# Reading a nanobody interface with ribosomal protein uL29

The target, large ribosomal subunit protein uL29: MTAKELRKMSREEREKLLSELRFELIRLRGLLASGSPIENPARLREVKKAIARILTINREESLKSR

The starting binder, a nanobody: QVQLVESGGGSVQAGGSLRLSCVASGDTLSIRALGWFRQAPGKEREGVAALRVRSGLTYYADSVKGRFTVSLDNAKNTVYLQMNSLKPEDTALYYCAAAIFLPLSPLDESEYNYWGQGTQVTVSA

Predicted structure:
Amino acid sequence: MTAKELRKMSREEREKLLSELRFELIRLRGLLASGSPIENPARLREVKKAIARILTINREESLKSR
Amino acid sequence: QVQLVESGGGSVQAGGSLRLSCVASGDTLSIRALGWFRQAPGKEREGVAALRVRSGLTYYADSVKGRFTVSLDNAKNTVYLQMNSLKPEDTALYYCAAAIFLPLSPLDESEYNYWGQGTQVTVSA
Repeated sequence: MTAKELRKMSREEREKLLSELRFELIRLRGLLASGSPIENPARLREVKKAIARILTINREESLKSR
Repeated sequence: QVQLVESGGGSVQAGGSLRLSCVASGDTLSIRALGWFRQAPGKEREGVAALRVRSGLTYYADSVKGRFTVSLDNAKNTVYLQMNSLKPEDTALYYCAAAIFLPLSPLDESEYNYWGQGTQVTVSA
């Protein structure tokens, strides 16, 4: 998911997606800790990247509204 | 394992409406997203609409925004695609798909693990 796509979303939509990604992160970490296979081993890293991008965009929006 | 069965396809004149249904069965609790894709003859399959199950967020291709609506009935494990103001360009085989990992690009077919057989939609001028 690109920063351009995320910026097109409303703040409310990004917060919903952020919540969903945090649940996904917990699930992926649990699967790895139990030794369960994850089809794409880079998946955990991509979820972390998406979370970080949302937080950065949200912070940028807050700074611009000052 | 997830099984998906589409229905509701058919022939309609331009300007008409159809509602597609897709019933999911099997390990439905693992589904993180449901999507509708379409493939016209001689073209690559493309994402049309998608829904993230937990958040309810929806996504649409630009070509269908305002005309198509994706929705989910959790009690029936059924995702719908309401197609209004149909155009001849909407003629395609429509597929239902399920992702068991949360898609980062909800209209990208590579994110989806399980696929239905497809249902034909034909829109005449």

The site is mostly helical. It mixes acidic target residues (Glu20, Glu24, Glu46) with basic ones (Lys16, Arg27, Arg43) and leucines (Leu17, Leu21, Leu28). The binder meets it through its three loops, CDR1, CDR2 and CDR3. Numbering is sequential along each chain, with no antibody scheme.

All complexes here are computer models, and every outcome is predicted rather than measured. Each variant is compared with the baseline, the best design so far, and every substitution is in the binder.

## Arg32 to Gln, Val53 to Ile, Leu104 to Phe, Ser105 to Thr

Q: Arg32 in CDR1 forms a salt bridge with target Glu24, and Leu104 in CDR3 rests on target Glu46. Val53 and Ser105 only graze the target. What do these four substitutions do?

A: Predicted affinity decreases sharply. Gln32 loses the salt bridge, while Phe104 reaches target Met1, Glu46 and Val47. The extra contacts do not rescue the variant, and no single substitution can be blamed.

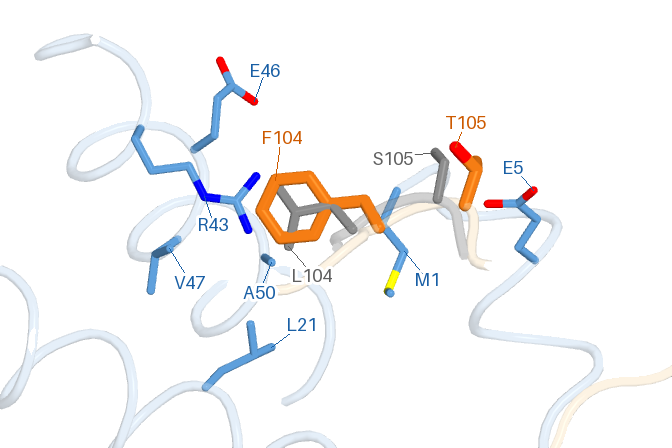
Leu104 to Phe and Ser105 to Thr near target Met1, Glu46 and Val47, with old side chains gray, new ones orange and target residues blue. Throughout, dashed lines are the polar contacts of just the one model drawn; some don't hold up in repeat predictions, and the text doesn't count them.

## Phe101 to Trp, Leu104 to Glu

Q: Phe101 in CDR3 lies against target Leu28, Ile38 and Arg43. How does a larger ring fare, together with an acid replacing Leu104 on target Glu46?

A: Predicted binding is greatly reduced. Trp101 leaves Leu28 and Ile38, and three backbone hydrogen bonds vanish elsewhere. Glu104 bonds to the backbone of target Met1 but sits near Glu46, so repulsion may compound the lost hydrophobic packing.

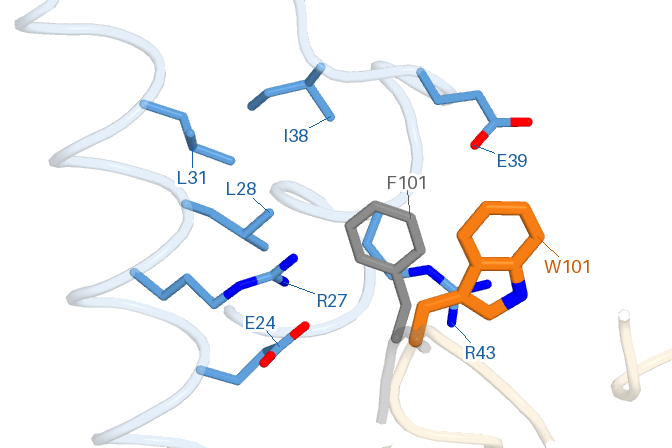
Phe101 to Trp among target Leu28, Ile38, Glu39 and Arg43.

## Leu57 to Val

Q: Leu57 in CDR2 covers target Glu13, Lys16 and Leu17. Can a shorter side chain serve?

A: The variant is predicted to bind far worse. Val57 keeps only Lys16, probably lacking the reach for the others. New contacts elsewhere, with target Met1 and Met9, do not compensate.

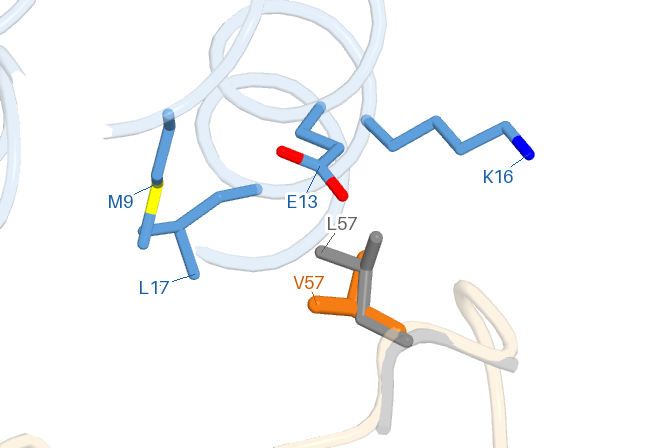
Leu57 to Val beside target Glu13, Lys16 and Leu17.

## Arg32 to Gln

Q: Arg32 pairs with target Glu24 and also lies against target Arg27. What happens when only this residue changes?

A: Predicted binding is essentially unchanged. Gln32 still touches Arg27. Losing an attraction and a repulsion together may roughly cancel out.

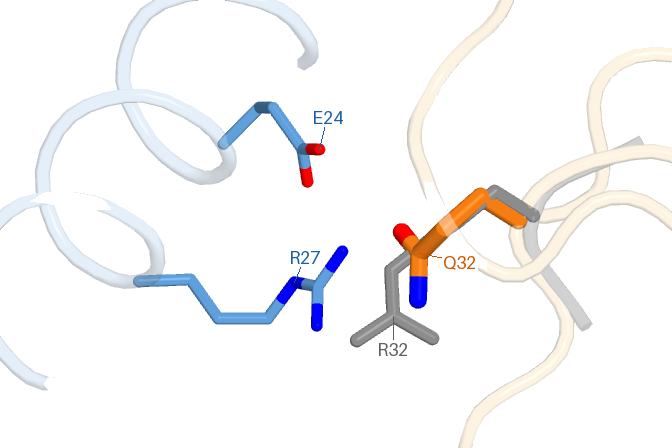
Arg32 to Gln beside target Glu24 and Arg27.

## Arg32 to Asp, Ser55 to Arg, Phe101 to Arg, Leu104 to Met

Q: Ser55 in CDR2 hydrogen-bonds to target Glu20, while Arg32, Phe101 and Leu104 meet target Glu24, Arg43 and Glu46, respectively. What follows from replacing all four?

A: Predicted affinity falls steeply, and the binder has no reliable modeled position. Asp32 near Glu24 and Arg101 near Arg43 could bring like charges together, but that is conjecture.

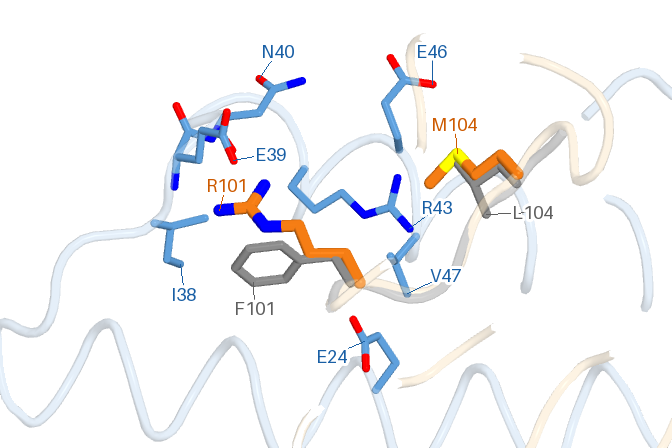
Leu104 to Met and Phe101 to Arg, laid onto the earlier pose, near target Ile38, Arg43 and Glu46.

## Leu104 to Met

Q: Leu104 rests on target Glu46. What does methionine alone do here?

A: Predicted affinity increases, and this becomes the baseline. Met104 keeps Glu46 and adds target Met1. Phenylalanine reached both too, so any advantage may lie in how a slim, flexible chain fits.

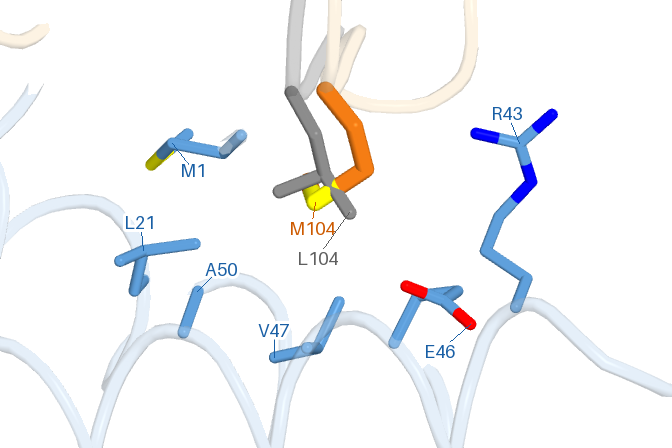
Leu104 to Met near target Met1 and Glu46.

## Arg52 to Ala

Q: Arg52 in CDR2 leans on target Leu17 and Glu20. What if most of its side chain goes?

A: Predicted binding stays about the same, and the baseline keeps Arg52. Ala52 just brushes Glu20, while Met104 trades target Met1 for Leu21. The arginine's packing appears dispensable here.

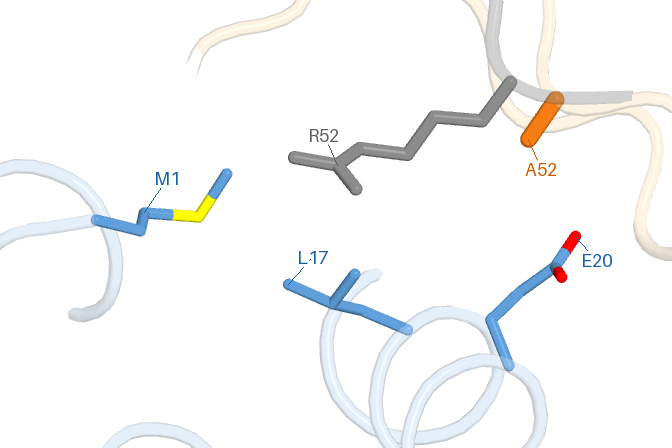
Arg52 to Ala beside target Leu17 and Glu20.

## Arg32 to Gln, Tyr59 to Met

Q: Arg32 still sits by target Glu24 and Arg27, whereas Tyr59 in CDR2 makes no lasting target contact. How does this pair fare?

A: Predicted binding is improved, and both substitutions join the baseline. Gln32 touches Arg27, and Met59 has no stable contact. Gln32 alone was neutral earlier, which hints at Met59 or the combination, but the contacts offer no explanation.

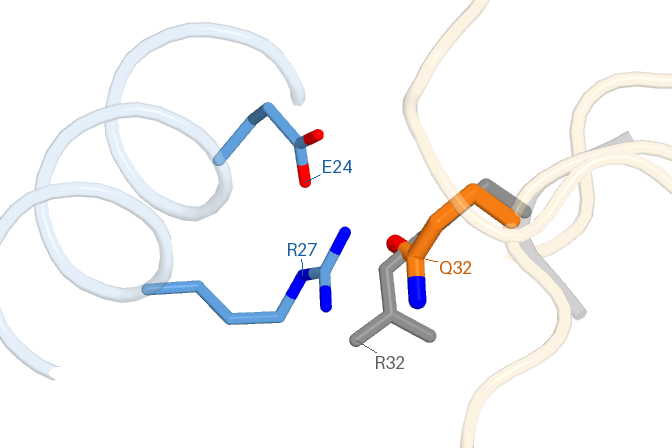
Arg32 to Gln near target Glu24 and Arg27.

## Leu29 to Phe, Val53 to Ile, Met59 to Tyr, Met104 to Phe

Q: Leu29 and Met59 lack steady target contacts, Val53 grazes target Glu20, and Met104 touches target Met1 and Glu46. What does added bulk do?

A: The variant is predicted to bind much worse. Phe104 adds target Val47, and Tyr59 brushes target Met9. A rigid ring may fit poorly at 104, though both variants carrying it have other substitutions, including Ile53.

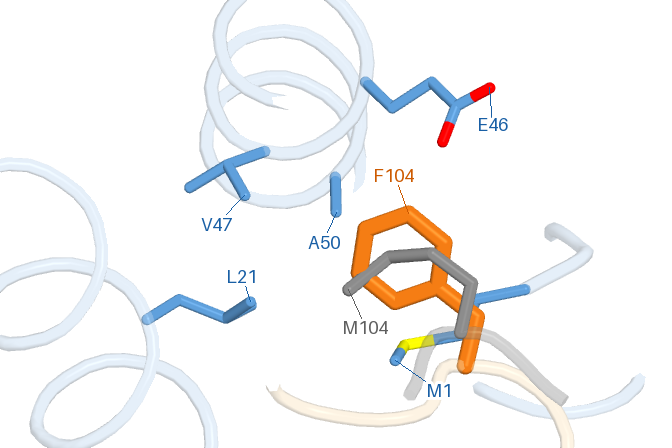
Met104 to Phe near target Met1, Glu46 and Val47.

## Arg52 to Val, Val53 to Ala, Arg54 to Tyr, Ser55 to Asp

Q: This CDR2 stretch surrounds target Glu20, with hydrogen bonds from Arg54 and Ser55. Can it be rewritten?

A: Predicted binding is heavily reduced, with no dependable pose. Removing two positive charges and adding an acid near Glu20 is a plausible cause.

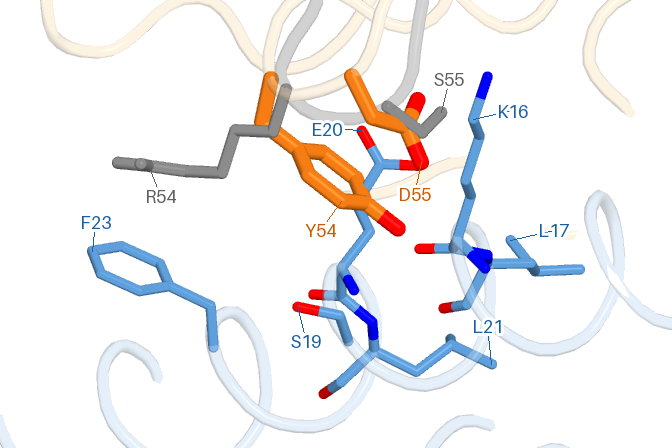
Arg54 to Tyr and Ser55 to Asp, laid onto the earlier pose, near target Lys16, Glu20 and Phe23.

## Arg52 to Ala, Ile100 to Tyr, Phe101 to Tyr, Leu102 to His

Q: Arg52 touches target Leu17 and Glu20. In CDR3, Ile100 and Leu102 make backbone hydrogen bonds to target Arg27 and Glu24, respectively, and Phe101 meets target Leu28. What comes of alanine plus three polar rings?

A: Predicted affinity drops a long way, and the modeled placement is uncertain. Since Ala52 was tolerated earlier, suspicion falls on CDR3, where polar rings may disrupt hydrophobic packing.

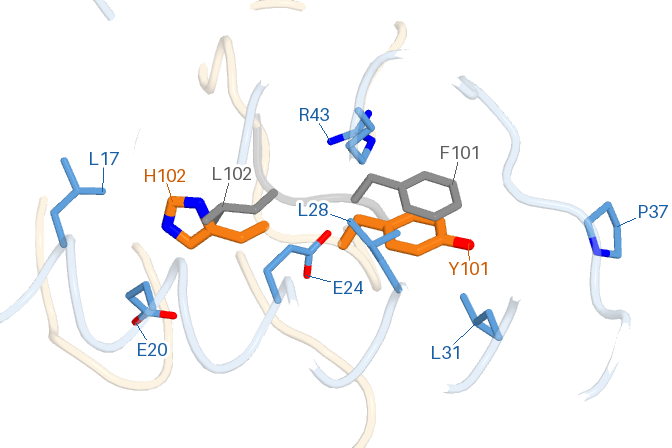
Phe101 to Tyr and Leu102 to His near target Glu20, Glu24, Leu28 and Arg43.

## Arg52 to His, Ser55 to Arg

Q: Arg52 touches target Leu17 and Glu20, and Ser55 meets target Lys16 and Glu20. What happens with histidine and arginine in their places?

A: A large decrease in affinity is predicted. His52 loses Leu17. Arg55 keeps a backbone bond to Glu20 but loses serine's other hydrogen bond, and Arg54 lets go of Glu20. The loop may be too crowded.

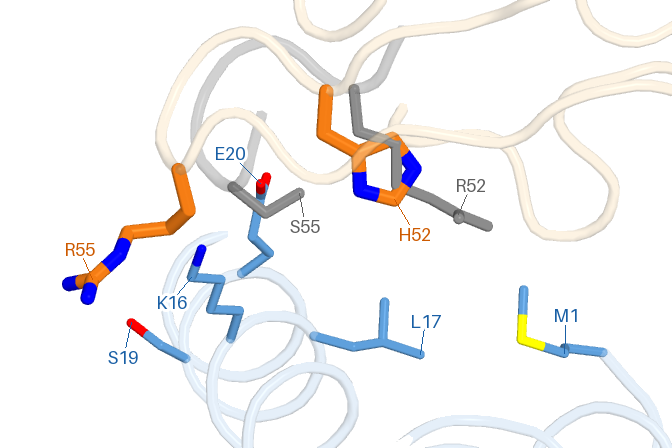
Ser55 to Arg and Arg52 to His near target Lys16, Leu17 and Glu20.

## Arg52 to His

Q: How does histidine fare alone in place of Arg52, against target Leu17 and Glu20?

A: Predicted binding is much reduced. His52 hydrogen-bonds to Glu20 but leaves Leu17, while Phe101 and Met104 lose target Ile38 and Met1, respectively. Alanine gave up Leu17 harmlessly on an earlier baseline, so the ring itself may shift the binder unfavorably.

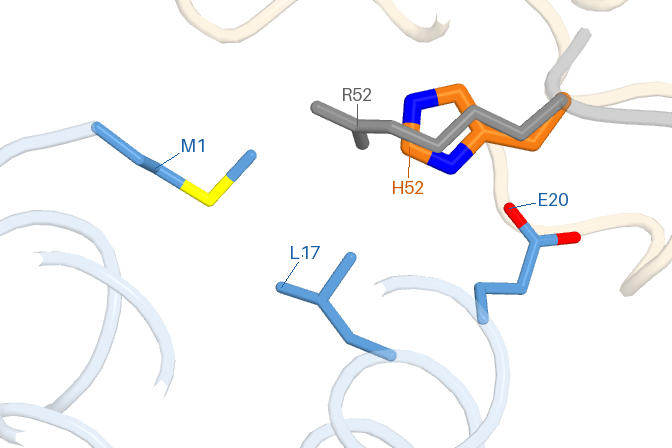
Arg52 to His beside target Leu17 and Glu20.

## Arg52 to Ser, Arg54 to Met

Q: Both arginines touch target Glu20, and Arg54 also lies on target Phe23. What do neutral replacements do?

A: This variant is predicted to bind far worse. Ser52 hydrogen-bonds to Glu20, and Met54 keeps its packing but loses the backbone bond. Glu20 may need at least one positive neighbor.

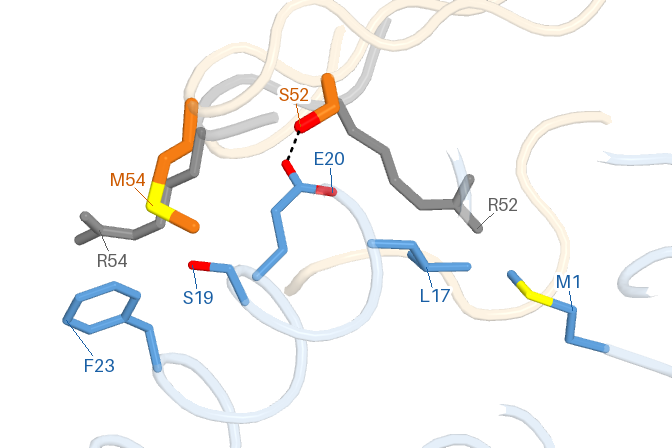
Arg54 to Met and Arg52 to Ser near target Leu17, Glu20 and Phe23.

## Thr28 to Ile, Val53 to Ile, Leu102 to Val, Ser105 to Thr

Q: Leu102 rests on target Glu20, Leu21 and Glu24, and Val53 grazes Glu20. Thr28 and Ser105 have no steady target contact. How do four beta-branched replacements fare?

A: Predicted affinity increases, and all four enter the baseline. Val102 keeps its backbone bond to Glu24 but releases target Leu21 and Arg43. Arg52 gains a salt bridge with Glu20, while binder Glu111 loses one with Arg43. CDR2 may seat better, though no substitution can be credited individually.

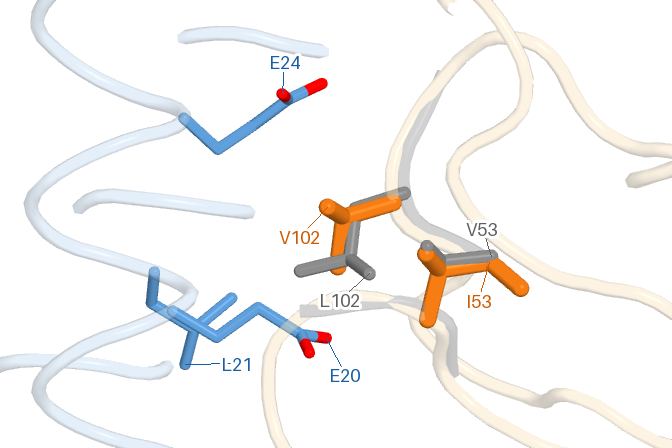
Leu102 to Val and Val53 to Ile near target Glu20, Leu21 and Glu24.

## Leu57 to Glu, Thr105 to Asn

Q: Leu57 spans target Glu13, Lys16 and Leu17, and Thr105 brushes target Met1. What do more polar residues do here?

A: Predicted binding is sharply reduced. Glu57 touches only Lys16 and lies near target Glu20, whose salt bridge passes from Arg52 to Arg54. Asn105 still brushes Met1. Lost packing at 57, as with valine, and charge repulsion are likely contributors.

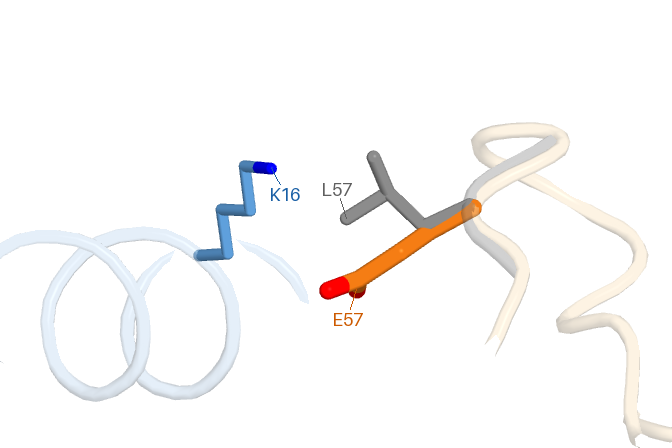
Leu57 to Glu beside target Lys16, with the old binder laid onto the new pose.

## What this target wants

The best design carries Ile28, Gln32, Ile53, Met59, Val102, Met104 and Thr105. It is predicted to bind far better than the start, with a confidently modeled interface.

Its sequence: QVQLVESGGGSVQAGGSLRLSCVASGDILSIQALGWFRQAPGKEREGVAALRIRSGLTMYADSVKGRFTVSLDNAKNTVYLQMNSLKPEDTALYYCAAAIFVPMTPLDESEYNYWGQGTQVTVSA

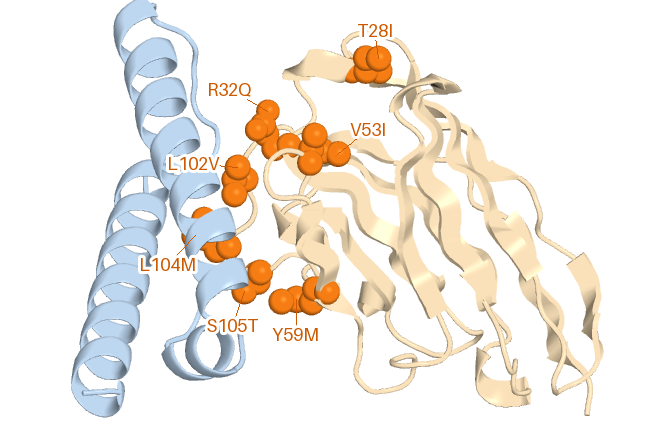
The whole final complex, target pale blue and binder pale orange, with side chains that differ from the start as orange spheres.

In CDR2, the predictions favor Arg52, Arg54 and a small, hydrogen-bonding Ser55 around target Glu20, although alanine was tolerated at 52. They also favor Leu57, hydrophobic and long enough to span target Glu13, Lys16 and Leu17.

In CDR3, they favor backbone bonds from Ile100 and Val102 to target Arg27 and Glu24, Phe101 against target Leu28 and Arg43, and flexible Met104 by target Met1 and Glu46. In CDR1, neutral Gln32 suffices beside target Arg27.

The predictions disfavor histidine at 52 and valine at 57. Less certainly, since these came with other substitutions, they argue against acids near target Glu20 or Glu46, removing both CDR2 arginines, and bulkier or more polar rings in CDR3.